# Designing a minibinder for a RiboL-PSP-HEPN protein

The starting design is a helical minibinder of 66 residues, set against a RiboL-PSP-HEPN domain-containing protein from Vibrionaceae.

Target sequence: MNSDIQRNIDVIDEMYSAGINKKENIAYEISERIRTLSSQKEISDEELQEEVNFLSENDPSDEIIELIEEMQIVSLYKSVEITIIKMLNISGLLPDKEQDFKFSITKLENFYKHHDLNIKELEGFSAFDELRLINNCVKHSGRVNKPLSKYPHWNLEDKVTNCSAAYDRLKQDVQKFVLALGDALHNQIA

Starting binder: MTLEEKLELAKNLTPTEKRIVELLVDQVETTEGKGDEDDNELLKEDIALFLKYFIPEAFDEWVREH

Co-folded model of the target and the binder:
């Protein structure tokens, strides 16, 4: 189960690298377009400036980076959620009616509490909780809500930014949390 | 066939591209039916834009299905 998350982290990191390469290729293509236009004898300075402005206004580089950073968070959280659900299903302890339910922190907490376990005491819980809250904000409004604002780095009502820094900071500790969840269940079943 | 299965059969995606698409499709599917259609539409639009830039082979199928 932990190897599944690490495999997804490797995939997500490759996606990020592809995004950086895409941004660099766009910058190169824009530079080459400007160079070509500026070498034409018949183009006026005004026409050149208009094309430069058009290329700048239609440069998707910042949008691309923002999007990739958000997809790092969304993809990581989904990978964690799928892994936790799979682990709980394998345990045989989920009620049949809840096997297709929307995963929630409350349901996870109640499930473990029923087995005399407190997930908030497990290693990596705060990283999982922060990742979950960032994911919710990215999906809903793109702005920091009250629950997320209780964590360092996040100010209420700000636009959610720096998702790649958060991804890098959180990705290893969320793996520790999933391992701790699995170990806690194994000790109860065995 | 699911959308995931159609994308895998109809496109020559790398293993990395397939895995990212699988994660994103699952996120949309687990959000549907929760009564918050605005959030799901925004997520679908963001995924479409991501596919346009990074996995263009999957973009046309994503737009057709969503």
């Amino acid at each position: 189960m932990n190897s599944d998350i690490q495999r997804n982290i490797d995939v997500i990191d490759e996606m990020y690298s592809a995004g950086i390469n895409k941004k660099e290729n766009i910058a190169y293509e824009i530079s080459e377009r400007i160079r070509t236009l500026s070498s034409q004898k018949e183009i006026s300075d005004e026409e050149l400036q208009e094309e430069v402005n058009f290329l700048s206004e239609n440069d998707p580089s910042d949008e691309i980076i923002e999007l990739i950073e958000e997809m790092q968070i969304v993809s990581l959280y989904k990978s964690v959620e799928i892994t936790i659900i799979k682990m709980l299903n394998i345990s045989g302890l989920l009620p049949d009616k809840e096997q297709d339910f929307k995963f929630s922190i409350t349901k996870l907490e109640n499930f473990y509490k029923h087995h005399d376990l407190n997930i908030k005491e497990l290693e990596g819980f705060s990283a999982f909780d922060e990742l979950r809250l960032i994911n919710n904000c990215v999906k809903h409004s793109g702005r920091v809500n009250k629950p997320l604002s209780k964590y360092p780095h996040w100010n209420l009502e700000d636009k959610v930014t720096n998702c790649s820094a958060a991804y890098d900071r959180l990705k290893q500790d969320v793996q520790k949390f999933v391992l701790a969840l699995g170990d806690a269940l194994h000790n109860q079943i065995a | 066939m699911t959308l995931e299965e159609k994308l895998e059969l109809a496109k020559n995606l790398t293993p990395t591209e397939k895995r990212i698409v699988e994660l994103l499709v699952d996120q949309v599917e687990t959000t549907e039916g929760k009564g918050d259609e605005d959030d799901n539409e925004l997520l679908k639009e963001d995924i479409a834009l991501f596919l346009k830039y990074f996995i263009p082979e999957a973009f046309d199928e994503w737009v057709r299905e969503h």

Nothing here is measured; every structure and effect is predicted.

The binder sits mainly on its second and third helices. From helix 2, Ile20 lies against target Val11, Ile12 and Met15, while binder Asp26, Gln27 and Thr30 make polar contacts with target Lys78. From helix 3, Asp46, Leu49 and Phe50 surround target Leu67, and binder Phe54 reaches target Lys22 and Ile64. Each design is made from, and compared with, the best so far, called the incumbent.

## 1. D46Y

Consider D46Y. Relative to the starting design, predicted affinity is greatly raised. Binder Asp46 holds a negative charge near target Glu70. Tyrosine hydrogen-bonds to that glutamate and spreads its ring across target Leu67, Met71 and Val74. Relieved repulsion and added burial probably both contribute, although the pose also shifts. This design becomes the incumbent.

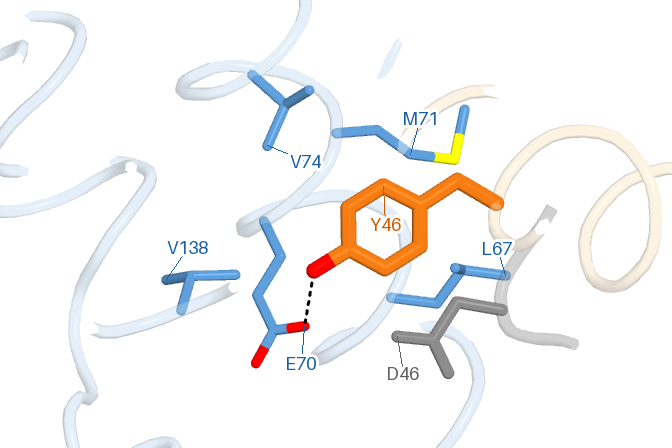
D46Y, with the old side chain gray, the new one orange, and target Leu67, Glu70, Met71 and Val74 blue. These views use one predicted model apiece and draw its polar contacts as dashes; a bond that most other predictions lack is treated as absent in the text.

## 2. Q27G, K34Q

For Q27G with K34Q, computed affinity is similar to the incumbent's. Binder Gly27 gives up hydrogen bonds to target Ser75 and Ser79. Binder Gln34 keeps a backbone hydrogen bond with target Phe103 and adds contact with target Ile85. The effects may cancel, or both may be small. Neither mutation is kept.

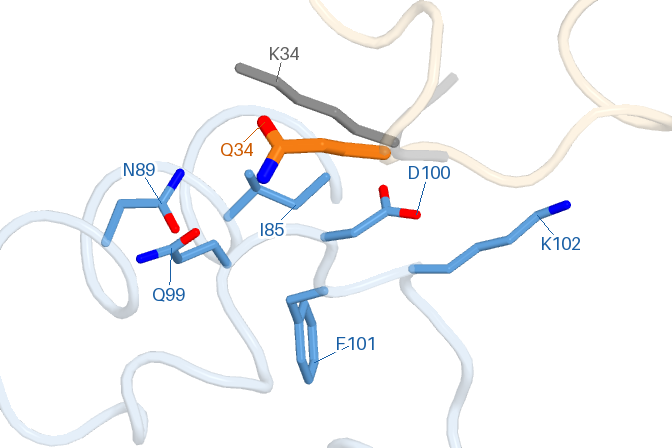
K34Q beside target Ile85, Asp100, Phe101 and Lys102.

## 3. R19K, Y53L

The R19K/Y53L variant's predicted affinity increases. Binder Lys19 preserves the salt bridge to target Glu14 and also leans on target Val11. Binder Leu53 meets target Glu63 and Ile64, where tyrosine covered Pro60, Ile64 and Leu67. Helix 3 may settle more snugly, since binder Leu43 and Phe50 gain contacts, but neither mutation can be credited alone. Both are carried forward.

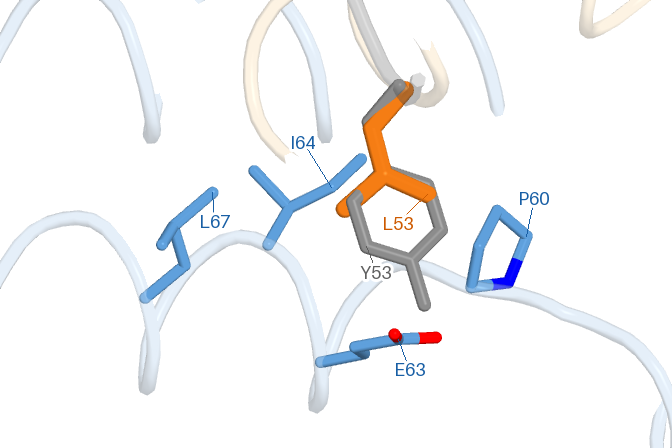
Y53L beside target Pro60, Glu63, Ile64 and Leu67.

## 4. K19E, K34G, E65R

Together, K19E, K34G and E65R leave the modelled hold on the target far looser. Binder Glu19 turns attraction to target Glu14 into repulsion, a plausible cause. However, binder Gly34 also loses its predecessor's contacts with target Ile85 and Phe103. Binder position 65 has no lasting contact with either side chain. The incumbent stands.

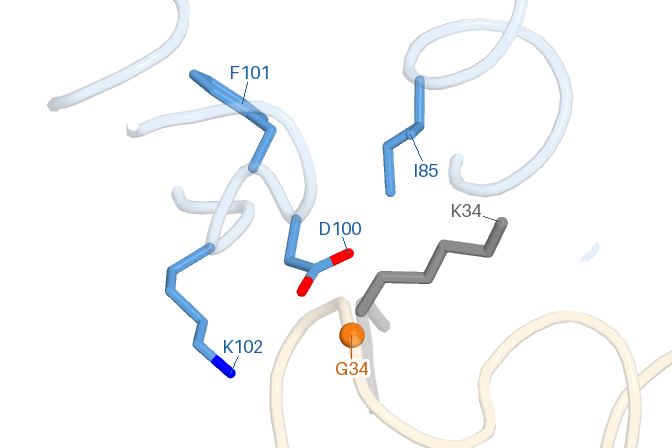
K34G beside target Ile85, Asp100, Phe101 and Lys102.

## 5. K19Q, L43N, F54M

Consider K19Q, L43N and F54M. Relative to the incumbent, expected affinity is lowered. Neutral binder Gln19 cannot form the salt bridge to target Glu14. Binder Asn43 trades packing against target Val74 and Lys78 for a hydrogen bond to Lys139, and binder Met54 loses touch with target Ile64. Any of these losses could matter, and all three mutations are dropped.

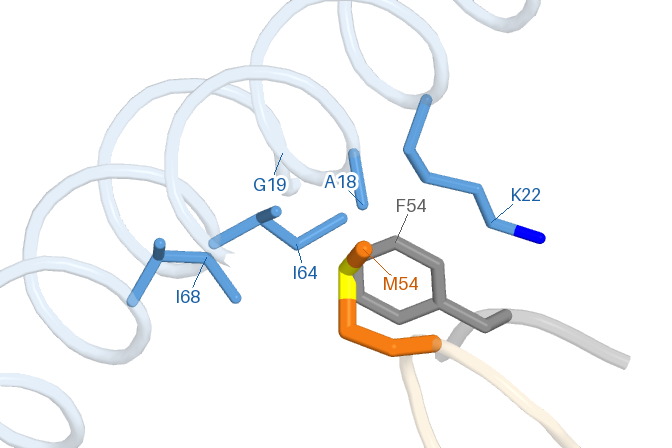
F54M among target Ala18, Gly19, Lys22, Ile64 and Ile68.

## 6. K34I

Variant K34I has a predicted affinity close to the incumbent's. Like lysine, binder Ile34 touches target Ile85 and pairs with the backbone of target Phe103. That bond needs no particular side-chain group, which may explain the tolerance. Lysine stays.

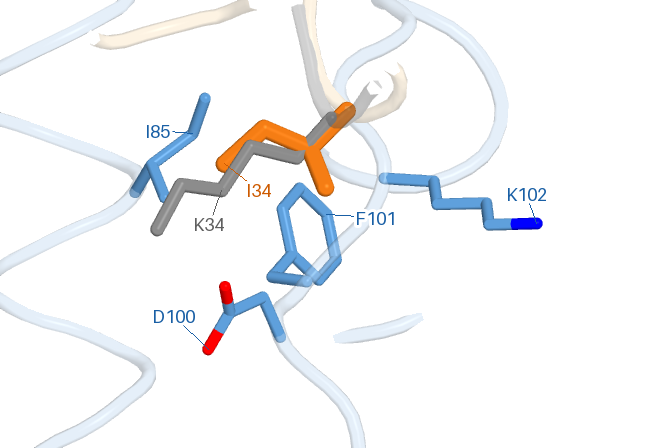
K34I near target Ile85, Asp100, Phe101 and Lys102.

## 7. L49R

The L49R variant's computed affinity is maintained. Binder Arg49 rests on target Leu67 as leucine does, presumably using the hydrocarbon stretch of its side chain. The mutation is not adopted.

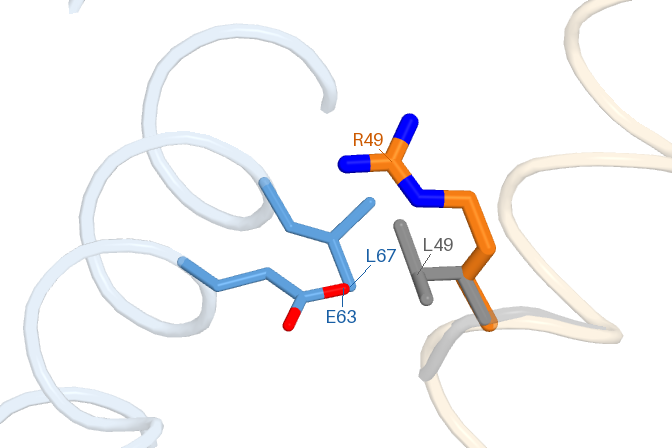
L49R beside target Glu63 and Leu67.

## 8. F59I

F59I leaves the predicted hold much as it was. Binder Phe59, in helix 4, touches target Glu29 outside the main site, whereas isoleucine finds no consistent partner. That contact appears dispensable, and the incumbent is unchanged.

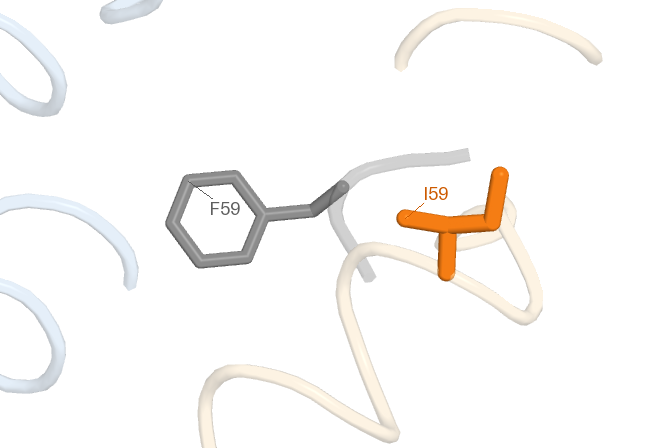
F59I, with the old binder laid onto the new pose and no target residue near enough to draw.

## 9. L43Q, W62T, H66L

Consider L43Q, W62T and H66L. Modelled affinity falls below the incumbent's. Binder Gln43 leaves target Val74 and hydrogen-bonds to target Lys139, as asparagine does in design 5. Both designs also lose the bond from binder Thr31 to target Lys78. The parallel suggests that position 43 prefers a nonpolar residue, but the other mutations remove outlying contacts with target Phe54, Leu55 and Asn58, so the cause is uncertain. None is kept.

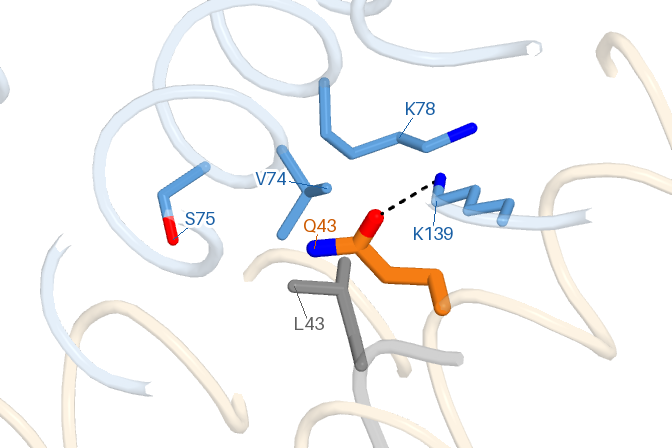
L43Q among target Val74, Ser75, Lys78 and Lys139.

## 10. Y46L, W62H

For Y46L with W62H, predicted affinity is far lower. The binder cannot be placed reliably, so no new contacts explain the result. Given design 1, losing the ring and hydroxyl of binder Tyr46 is the likelier cause, though W62H may contribute. The incumbent remains.

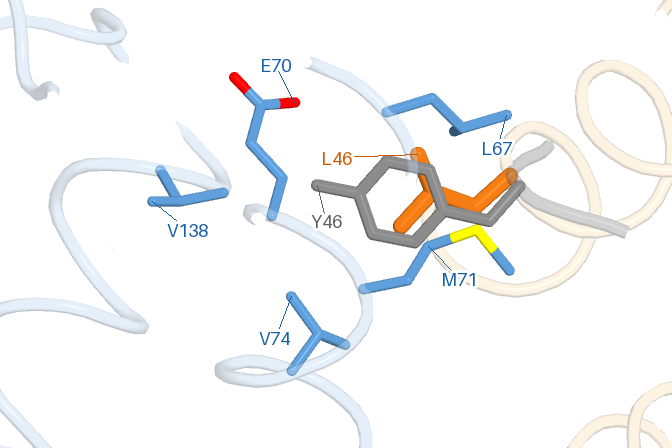
Y46L with target Leu67, Glu70, Met71 and Val74.

## 11. K6M, L23F, L42Q

The K6M/L23F/L42Q variant's expected affinity increases. Binder Phe23 retains leucine's contacts with target Asn8, Val11 and Ile12 and extends to Met15, which binder Leu24 now touches too. Binder Gln42 keeps target Lys139 but loses Val74, while binder position 6 stays out of steady contact. Fuller coverage of a hydrophobic patch is a reasonable explanation, although L23F is not tested alone. This design becomes the incumbent.

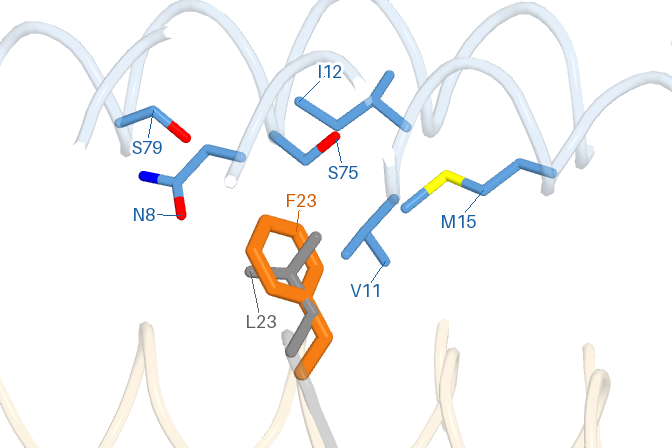
L23F among target Asn8, Val11, Ile12 and Met15.

## 12. T30M

T30M leaves the computed hold essentially unchanged. Both threonine and methionine at binder position 30 lie against target Ile82, so the longer side chain finds no new partner. Threonine is retained.

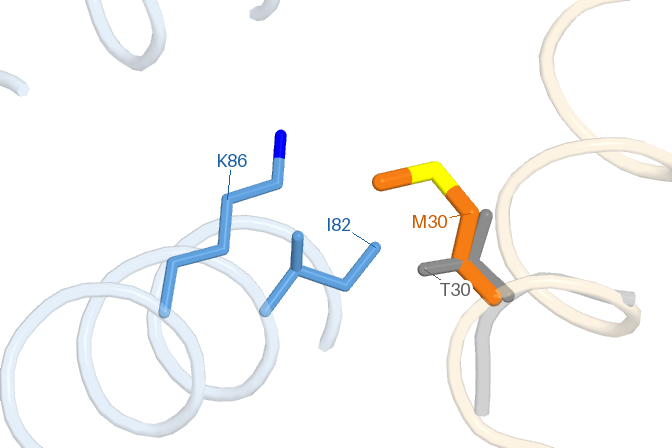
T30M beside target Ile82 and Lys86.

## 13. D38N, F54W

Consider D38N with F54W. Predicted affinity is neither appreciably raised nor lowered. Binder Trp54 adds contact with target Gly19 and Ile68, while binder Asn38 only grazes target Lys139, against which aspartate rests. The larger ring brings no evident net benefit in this pairing, and neither mutation is kept.

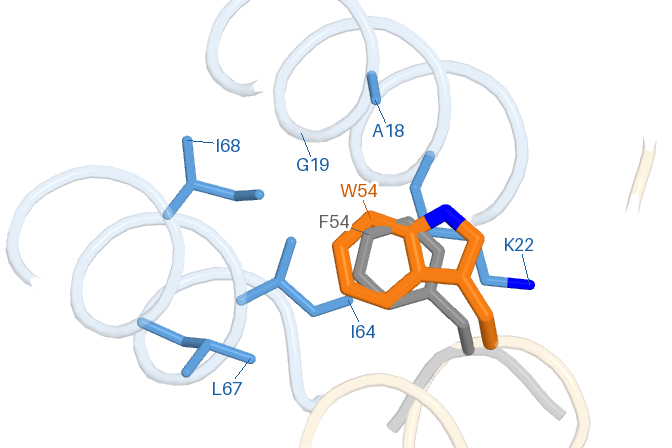
F54W among target Gly19, Lys22, Ile64 and Ile68.

## 14. L49A, F54M

Variant L49A/F54M has a modelled affinity similar to the incumbent's. Binder Ala49 still reaches target Leu67, and binder Met54 preserves phenylalanine's contacts with target Lys22 and Ile64. This hints that the loss in design 5 owes more to K19Q or L43N. The incumbent stands.

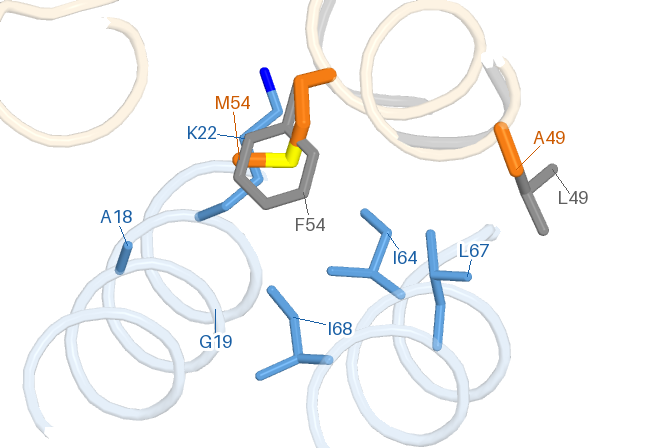
F54M and L49A with target Lys22, Ile64, Leu67 and Ile68.

## 15. Q27T, D36R, Y46F

The Q27T/D36R/Y46F variant's predicted affinity decreases. Binder Thr27 loses the hydrogen bonds to target Ser75 and Ser79. Binder Arg36 gains a salt bridge to target Glu81 but brings positive charge near target Lys139, aspartate's partner. Binder Phe46, lacking a hydroxyl, moves from target Glu70 and Val74 toward Met15 and Ile68. Since design 2 tolerates losing Gln27, suspicion falls more on the other two mutations, without separating them. All are discarded.

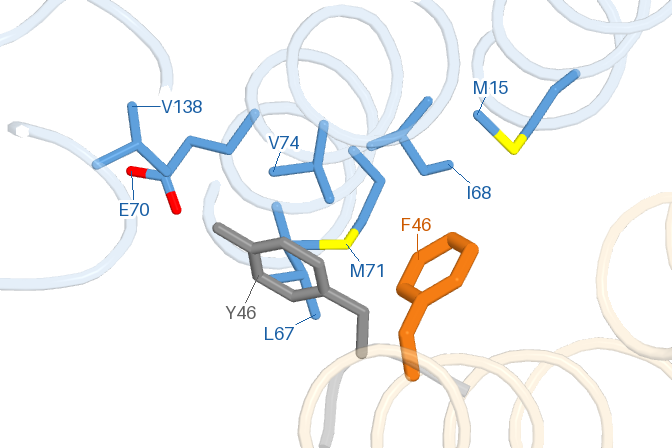
Y46F among target Met15, Leu67, Ile68, Glu70, Met71 and Val74.

## 16. D36N

D36N leaves the expected hold about as it was. Binder Asn36 keeps the backbone hydrogen bond to target Glu81 and forfeits the salt bridge to target Lys139, which therefore seems to contribute little. Aspartate stays.

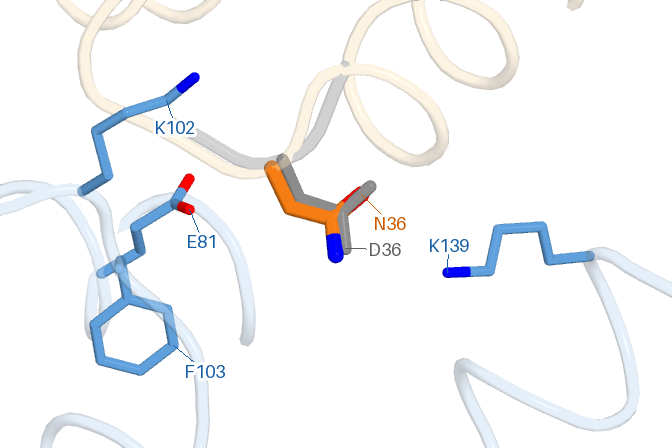
D36N near target Glu81, Lys102, Phe103 and Lys139.

## What the predictions favor

The best design overall is design 11, which carries K6M, R19K, L23F, L42Q, D46Y and Y53L. Its interface is confidently modelled, and its predicted binding is far better than that of the starting design.

Final binder: MTLEEMLELAKNLTPTEKKIVEFLVDQVETTEGKGDEDDNEQLKEYIALFLKLFIPEAFDEWVREH

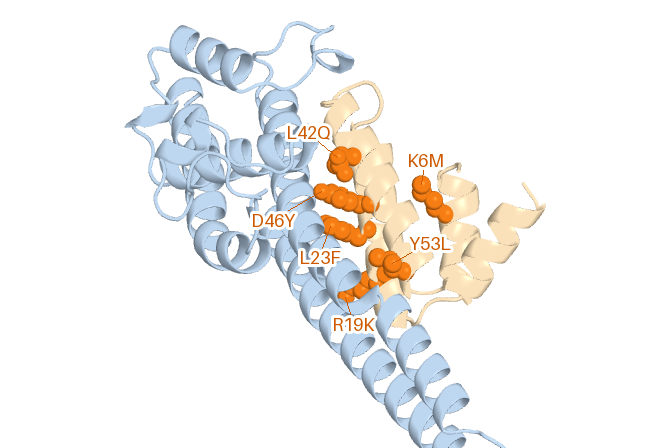
The final complex, with the target pale blue, the binder pale orange and side chains that differ from the start as orange spheres.

The predictions most clearly favor tyrosine at binder position 46, where it covers target Leu67, Met71 and Val74 while hydrogen-bonding to Glu70. Combined mutations suggest further preferences in the binder: lysine at 19 opposite target Glu14, an aromatic ring at 23 reaching target Met15, and leucines at 43 and 53 against target Val74 and Ile64, respectively.

Binder positions 30, 34 and 49 tolerate substitutions that preserve their contacts, and 54 appears to accept several large hydrophobic residues. The predictions argue against acidic side chains facing target Glu14 or Glu70, against replacing binder Tyr46 and, more tentatively, against polar amides at binder position 43.